# Substitutions in a minibinder against a bacterial core-binding domain

An isoleucine on a helix of the target sat at the centre of the binding site, offering a hydrophobic surface among polar and charged neighbours. The target was the core-binding (CB) domain-containing protein from bacterium ADurb.Bin236, and the binder was a helical minibinder of 65 residues. Every structure and outcome here was computed, and none was measured in a laboratory.

Target sequence: MATKKAKEITFEKAIPAFLKYLTDEGKNERTVAVYGRCLENVATHFGADKPLGKLTPATIGTFFKSDALLKKPNGKAKSEITVTQNKRVFRMMLVWAQEKGYLAEVPLPKSEMKKGRAQEGTDADAGNAADAPQGN

Starting binder sequence: QSSRERYRRARRFLREAAREFPEYRDMLEIAMRIIKDPEELIEEVENLLDDLDDPYLIRLYRRYM

The two are predicted to dock like this:
């Protein structure tokens, strides 16, 4: 009888693996680089050695309220657009980690789950995963 | 030029930038979706350009604005 267990992976190992996954799926290289910078900031907050399996809705909720997500290094607030995108990129890595067996479930806070039914679940997220090739 | 004219130009910029810069497409589309107030859109777009600090994107913005 086989028993499946979540594989352990840290931020410092997961980030390059996730970015390679995106590149192998045909994601634009510049897009992948932008996502990488976003995820390095996330890793700075949690610690590069932090196992993804140790993330909880509470620790992610704290991050979402933190200066690490909300402010630039100069102390000024990041644009709302930047914050929203950074949250989405982090979610994408967590979903990938679950699909790869590194997480049993995606540990997002309930406030970041689909509130008000499906409104965000049907936006252009599919377009992000299926980006058009970089044009002329 | 009026706020409405600048708003329309900012939205045209966002659509064109999303086509030309796949790396920022997600953020540019978010901007168009979440910000409905004309003066707020221009301010947040300029904040986003400052966050990204990409001279090619800024150059495109200047052509539209």
């Amino acid at each position: 009888m086989a028993t499946k267990k979540a594989k352990e992976i840290t931020f410092e190992k997961a980030i390059p693996a996730f970015l390679k996954y995106l590149t192998d799926e045909g994601k634009n290289e510049r897009t992948v680089a932008v996502y990488g910078r976003c995820l390095e900031n996330v890793a700075t907050h949690f610690g590069a050695d932090k196992p993804l399996g140790k993330l909880t809705p509470a620790t992610i909720g704290t991050f979402f309220k933190s200066d690490a997500l909300l402010k630039k290094p100069n102390g000024k607030a990041k644009s709302e657009i930047t914050v929203t995108q950074n949250k989405r990129v982090f979610r994408m890595m967590l979903v990938w980690a679950q699909e790869k067996g590194y997480l049993a479930e995606v540990p997002l806070p309930k406030s970041e789950m689909k509130k008000g039914r499906a409104q965000e679940g049907t936006d252009a997220d599919a377009g992000n995963a299926a980006d058009a090739p970089q044009g002329n | 030029q009026s706020s409405r004219e600048r708003y329309r130009r900012a939205r045209r910029f966002l659509r064109e930038a999303a086509r030309e810069f796949p790396e920022y497409r997600d953020m540019l589309e978010i901007a168009m979706r979440i910000i409905k107030d004309p003066e707020e859109l221009i301010e947040e777009v300029e904040n986003l350009l400052d966050d990204l600090d990409d001279p090619y994107l800024i150059r495109l913005y200047r052509r539209y604005m």

In the starting model, binder Met27, Ile30, Ala31, Ile35 and Leu48 surrounded that isoleucine, target Ile81. The beginning of binder helix 2 met the target between Asn28 and Tyr35, while helix 3 reached the target loop carrying Lys72 and Ser79. All substitutions were made in the binder, each time in the best design so far.

## Asp26Asn + Glu44Thr + Asp50Gln

Judged against the starting design, the Asp26Asn + Glu44Thr + Asp50Gln variant had a much looser predicted hold on the target. In binder helix 2, Asp26 had hydrogen-bonded to target Tyr35 and Gln85. In helix 3, Glu44 had bonded to the backbone of target Glu80, and Asp50 had formed a salt bridge with target Lys72. With these carboxylates gone, the binder could not be placed reliably.

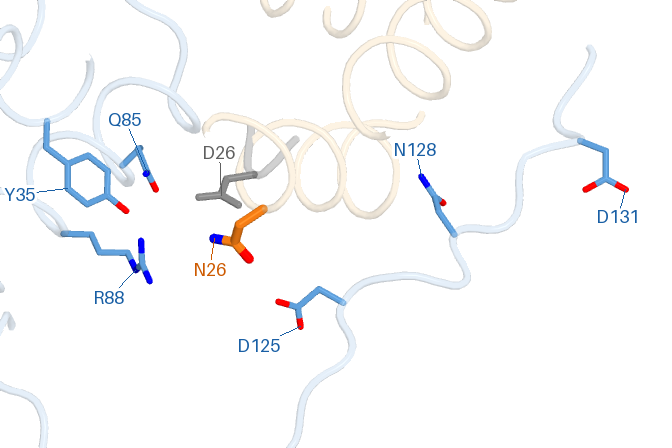
Asp26Asn is shown with the old side chain gray, the new one orange, and target residues including Tyr35 and Gln85 blue. Dashes in these pictures mark polar contacts in a single prediction; the text follows the consensus of the predictions, so the two can differ.

## Tyr24Arg + Asp26Asn + Leu48Val

The Tyr24Arg + Asp26Asn + Leu48Val variant was predicted to bind far less tightly than the starting design. Binder Tyr24, in helix 2, had rested against target Val34, and binder Leu48, in helix 3, against target Ile81. A charged arginine and a shorter valine may have covered these hydrophobic partners poorly, though no dependable structure emerged to show it.

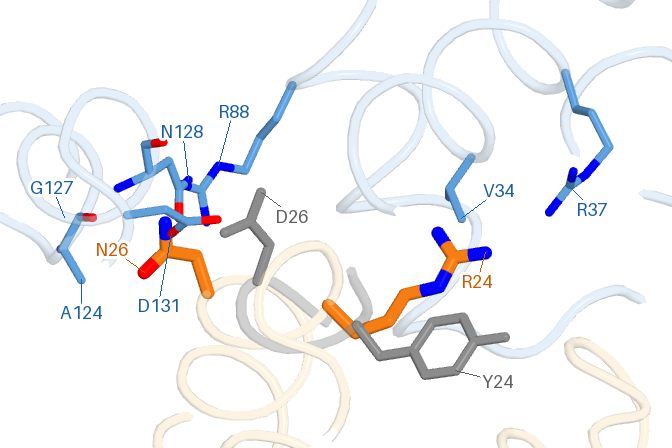
Asp26Asn and Tyr24Arg are overlaid on the earlier pose, with target Val34, Arg37 and Arg88.

## Glu23Ile + Arg25His

Set against the starting design, Glu23Ile + Arg25His was far inferior in computed binding. In binder helix 2, Glu23 had formed a salt bridge with target Arg30 and touched target Thr31 and Val34, whereas Arg25 had no lasting partner. The variant's placement was uncertain, but losing the charge pair seemed the likelier cause.

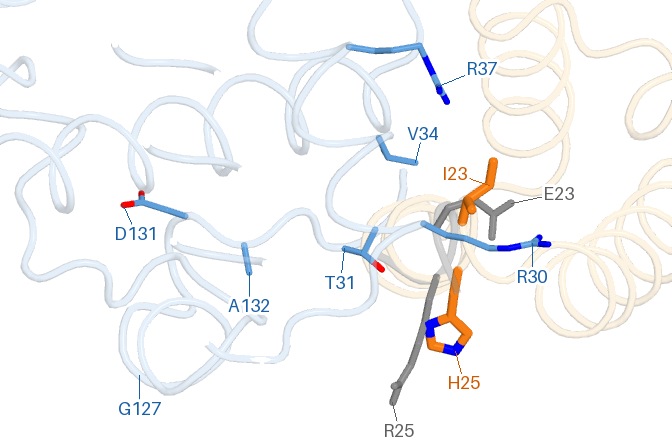
Glu23Ile and Arg25His appear with target Arg30, Thr31 and Val34.

## Asp26Tyr + Met27Trp + Glu44Arg

The predicted effect of Asp26Tyr + Met27Trp + Glu44Arg was a large reduction in binding from the starting design. Binder Met27 had lain against target Ile81 and Gln85. Adjacent aromatic rings may have crowded this part of helix 2, and arginine replaced a hydrogen-bond acceptor with a donor beside the target backbone. The complex remained unresolved.

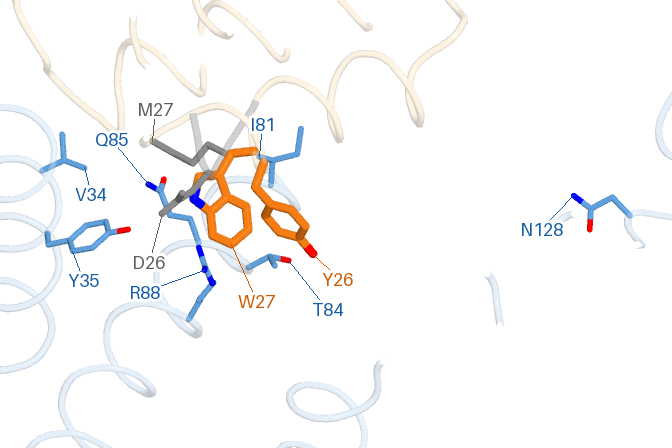
Asp26Tyr and Met27Trp are drawn with target Tyr35, Ile81 and Gln85.

## Glu23Lys + Asp26Glu + Met27Phe

The modelled hold of Glu23Lys + Asp26Glu + Met27Phe was much looser than that of the starting design. Lysine put a positive charge where the binder had paired with target Arg30, glutamate lengthened the side chain serving target Tyr35, and phenylalanine brought a rigid ring to the position facing target Ile81. Without a trustworthy geometry, any of these could have been responsible.

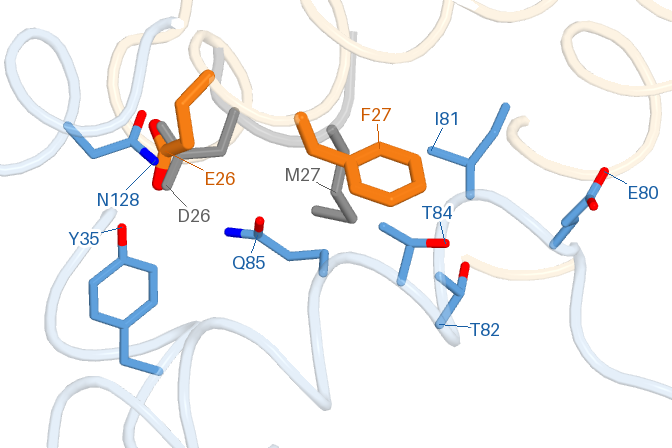
Met27Phe and Asp26Glu are superimposed on the earlier pose, with target Tyr35, Ile81 and Gln85.

## Asp26Asn + Leu48Phe

The Asp26Asn + Leu48Phe variant was expected to bind less tightly than the starting design. Asparagine kept the size of binder Asp26 but is generally a weaker acceptor for a hydroxyl like that of target Tyr35. Phenylalanine stayed hydrophobic but may have fitted target Ile81 less well than leucine. The new contacts could not be established.

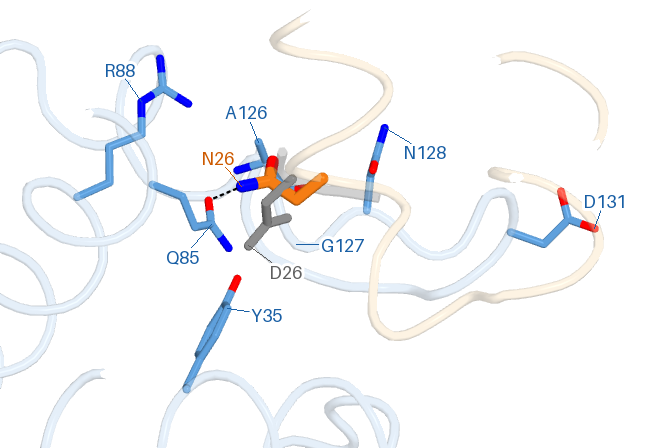
Asp26Asn is shown with target Tyr35, Gln85 and Arg88.

## Ile30Asp + Ile34Glu + Asp51Glu

Compared with the starting design, Ile30Asp + Ile34Glu + Asp51Glu showed greatly inferior predicted binding. In binder helix 2, Ile30 had nestled among target Ile81, Thr84 and Gln85, and Ile34 had touched target Glu80. Binder Asp51, in helix 3, had linked target Lys72, Thr82 and the Ser79 backbone. No clear binding mode emerged, plausibly because the new acids in helix 2 would bury a charge and repel target Glu80.

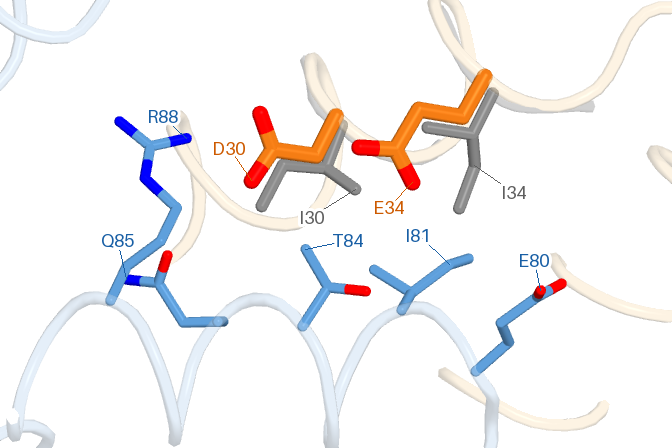
Ile30Asp and Ile34Glu are laid onto the earlier pose, with target Glu80, Ile81 and Thr84.

## Met27Asn + Arg33Glu

The computed effect of Met27Asn + Arg33Glu was a large improvement in binding over the starting design. In binder helix 2, Arg33 had lacked a stable partner, but Glu33 formed a salt bridge with target Arg88. Binder Asn27 kept methionine's contact with target Gln85 and gave up the one with Ile81, while binder Asp26 now also leaned against target Tyr35.

Turning a like charge into an opposite one near target Arg88 was an appealing explanation, although the smaller, polar asparagine may also have helped the helix settle. Neither was tested alone. Both were carried forward in the new best design so far.

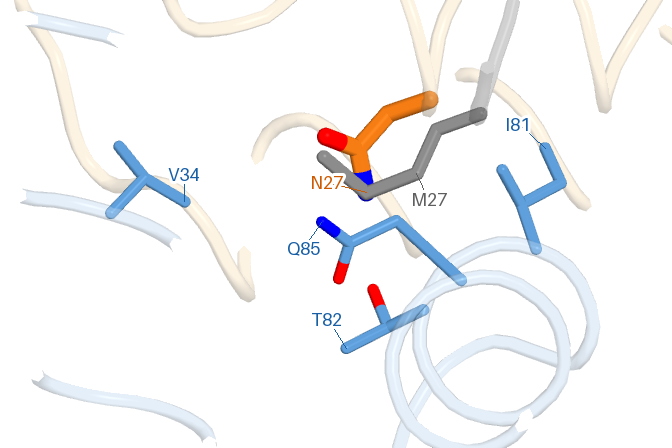
Met27Asn appears with target Val34, Ile81, Thr82 and Gln85.

## Ile34Val + Glu40Thr

The Ile34Val + Glu40Thr variant had a looser predicted hold than the best design so far. Valine, a carbon shorter, lost binder Ile34's contact with target Glu80. Threonine, in helix 3, removed a negative charge near that same residue. Binder Asp51 gained a hydrogen bond to target Ser79 as binder Glu44 lost one. Any relief from repulsion apparently failed to offset the losses.

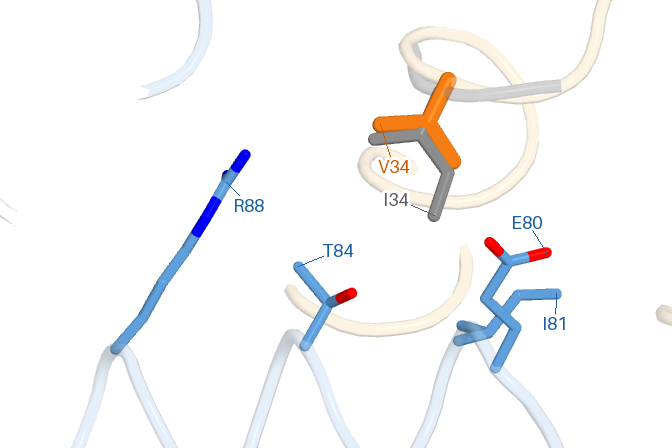
Ile34Val is drawn with target Glu80, Ile81, Thr84 and Arg88.

## Asp26Pro + Glu29Ile

The complex with Asp26Pro + Glu29Ile was modelled as far less tight than with the best design so far. Binder Glu29 had made no persistent contact, so suspicion fell on proline, which cannot reproduce Asp26's hydrogen bond to target Tyr35 and could distort helix 2. The variant's position on the target was left in doubt.

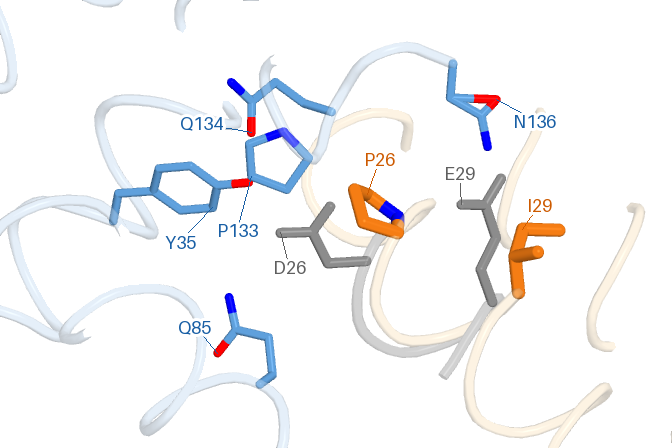
Asp26Pro and Glu29Ile are overlaid on the earlier pose, with target Tyr35 and Gln85.

## Glu33Asp + Glu44Ile

Against the best design so far, Glu33Asp + Glu44Ile was far inferior in predicted binding. Binder Asp33 only grazed target Arg88, suggesting that the salt bridge needed glutamate's reach as well as its charge. Binder Ile44 met target Ile81 but gave up the hydrogen bonds to target Ser79 and the Glu80 backbone.

Elsewhere, binder Asn27 gained contact with target Ile81 while binder Ile35 lost it, and binder Asn47 left target Ser79. The new packing seemed a poor exchange for the polar contacts.

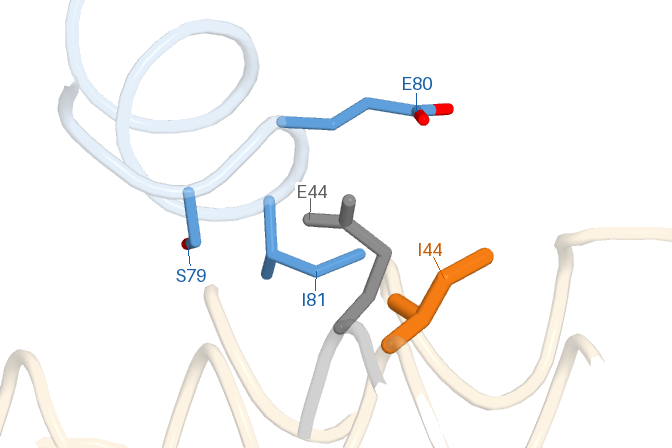
Glu44Ile is shown with target Ser79, Glu80 and Ile81.

## Pro22Tyr + Glu44Tyr

Pro22Tyr + Glu44Tyr sharply reduced computed binding relative to the best design so far. Binder Pro22, at the beginning of helix 2, had sat against target Asn28, with its backbone bonded to target Thr31. Bulky tyrosines may have disturbed both this fit and binder Glu44's hydrogen bonds, but no credible arrangement was found.

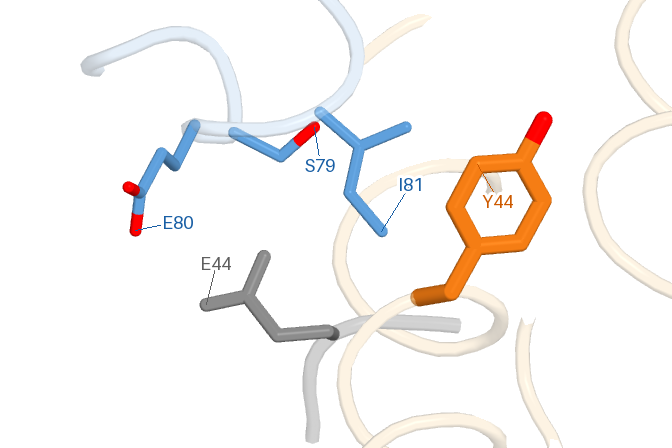
Glu44Tyr appears with target Ser79, Glu80 and Ile81.

## Tyr7Gly + Ala10Val + Glu40Lys

The Tyr7Gly + Ala10Val + Glu40Lys variant had a firmer predicted hold than the best design so far. Binder Glu40 had placed a negative charge close to target Glu80, and Lys40 formed a salt bridge there instead. Binder positions 7 and 10, in helix 1, had no sustained target contact before or after. The charge reversal was thus the likeliest contributor, though an effect through the binder's fold could not be excluded. All three substitutions were carried forward.

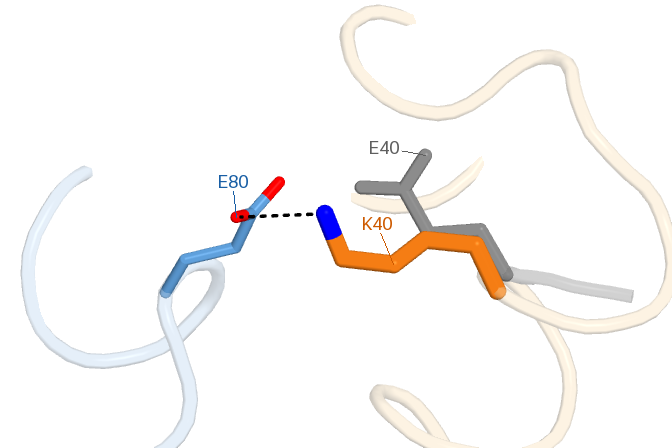
Glu40Lys is drawn with target Glu80.

## Ala31Leu + Leu48Lys + Asp50Asn

The Ala31Leu + Leu48Lys + Asp50Asn variant was predicted to bind much less tightly than the best design so far. Binder Ala31 and Leu48 had both lined the space around target Ile81, where extra bulk or a buried charge could be costly. Neutral asparagine also could not keep binder Asp50's salt bridges with target Lys72 and Lys76. The resulting model was too uncertain to separate these possibilities.

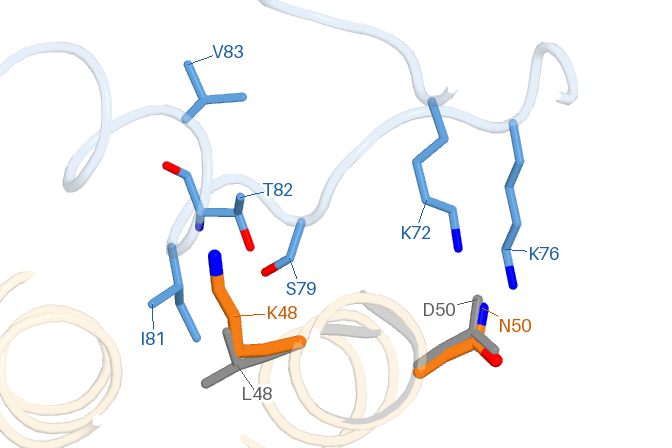
Leu48Lys and Asp50Asn are superimposed on the earlier pose, with target Lys72, Lys76 and Ile81.

## Glu29Asn + Asp53Gly

Set beside the best design so far, Glu29Asn + Asp53Gly was about equal in expected binding. Neither binder position, 29 in helix 2 or 53 in a loop, engaged the target steadily in either form, which probably explained the tolerance. The substitutions were not kept.

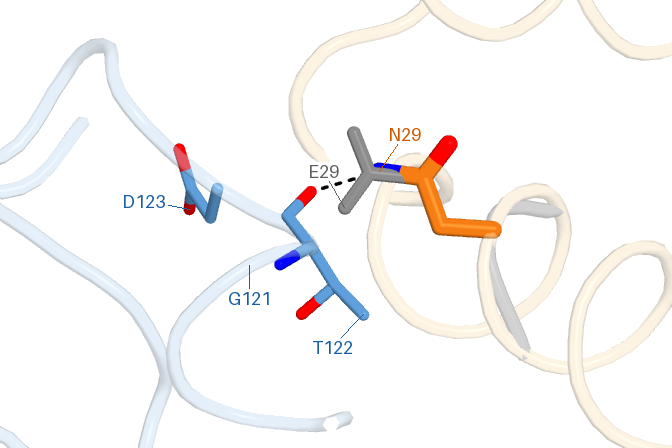
Glu29Asn is shown with target Gly121, Thr122 and Asp123, with the old binder laid onto the new pose.

## Ile34Leu + Asp50Tyr + Asp51Glu

The predicted effect of Ile34Leu + Asp50Tyr + Asp51Glu was a reduction in binding from the best design so far. Binder Leu34 still touched target Glu80, but Tyr50 lost the lysine salt bridges and merely brushed target Lys76. Binder Glu51 lay along target Lys72, Lys78 and Ser79 and hydrogen-bonded to Ser79 and Thr82, yet lacked aspartate's salt bridge to Lys72.

The binder also shifted, bringing its Asn27 against target Ile81 and separating its Glu44 from target Ser79 and Ile81. The lost charge pairs and hydrogen bonds may have outweighed the new contacts.

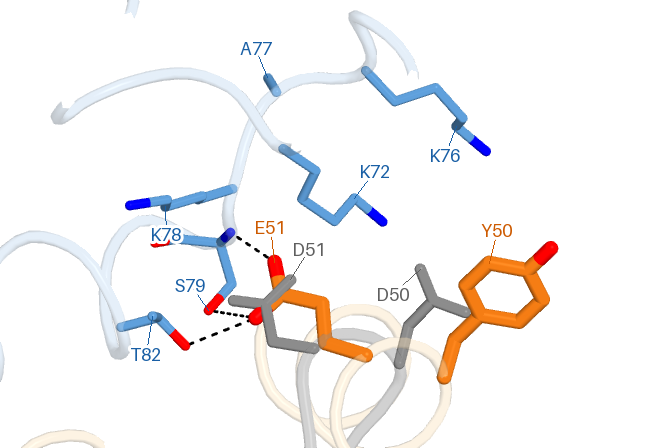
Asp51Glu and Asp50Tyr appear with target Lys72, Lys76, Ser79 and Thr82.

## Asp26Gln + Asn27Asp + Glu44Ile

The computed hold of Asp26Gln + Asn27Asp + Glu44Ile was far looser than that of the best design so far. Glutamine lengthened and neutralized the partner of target Tyr35, aspartate added charge at the position facing target Gln85, and isoleucine had no side-chain acceptor for target Ser79 or the Glu80 backbone. Each may have contributed, but the variant could not be positioned with confidence.

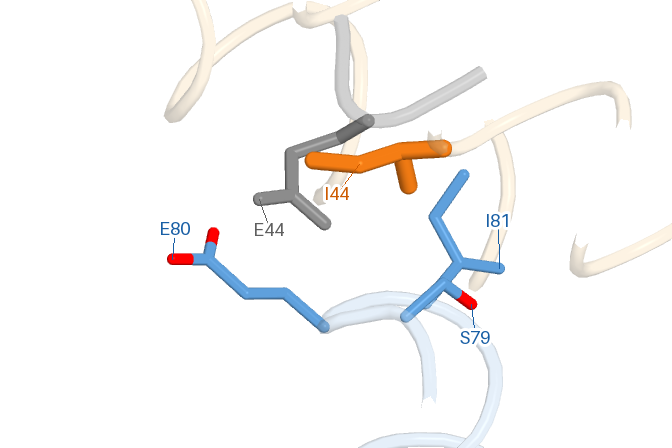
Glu44Ile is drawn with target Ser79, Glu80 and Ile81.

## The final design

The best design overall carried Tyr7Gly + Ala10Val + Met27Asn + Arg33Glu + Glu40Lys. Its predicted binding was far better than that of the start, and its interface was modelled with confidence.

Final binder sequence: QSSRERGRRVRRFLREAAREFPEYRDNLEIAMEIIKDPEKLIEEVENLLDDLDDPYLIRLYRRYM

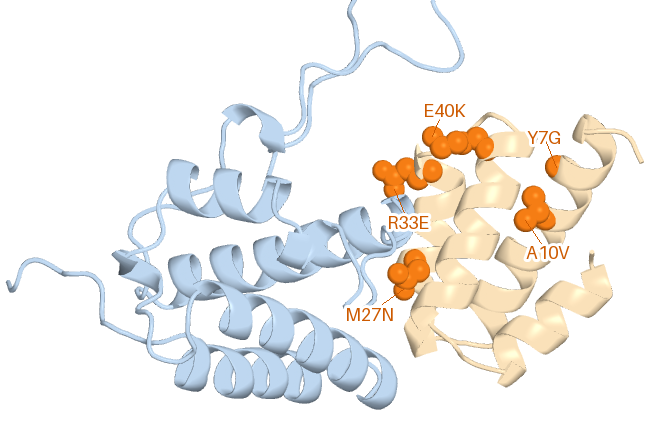
The whole final complex is shown with the target pale blue, the binder pale orange, and side chains that differ from the start as orange spheres.

## What this target wants from a binder

The predictions favored a hydrophobic cradle for target Ile81, made of binder Ile30, a small Ala31, Ile35 and Leu48, with Ile34 alongside on target Glu80. Around it they favored complementary charges: binder Glu23 for target Arg30, Glu33 for target Arg88, Lys40 for target Glu80, Asp50 for target Lys72 and Lys76, and Asp51 for target Lys72.

They also favored keeping the binder's hydrogen-bonding acids, with Asp26 facing target Tyr35, Glu44 facing target Ser79 and the Glu80 backbone, and Asp51 facing target Ser79 and Thr82. Binder Pro22 on target Asn28 and Thr31, and a compact, polar Asn27 on target Gln85, rounded out the preferred helix 2.

Because substitutions always came in groups, these single-position preferences remained inferences. The predictions argued most consistently against replacing binder Asp26 or Glu44. They also discouraged adding charge or bulk to the cradle, shortening binder Glu33 or Ile34, and removing the acids that faced the target's arginines and lysines.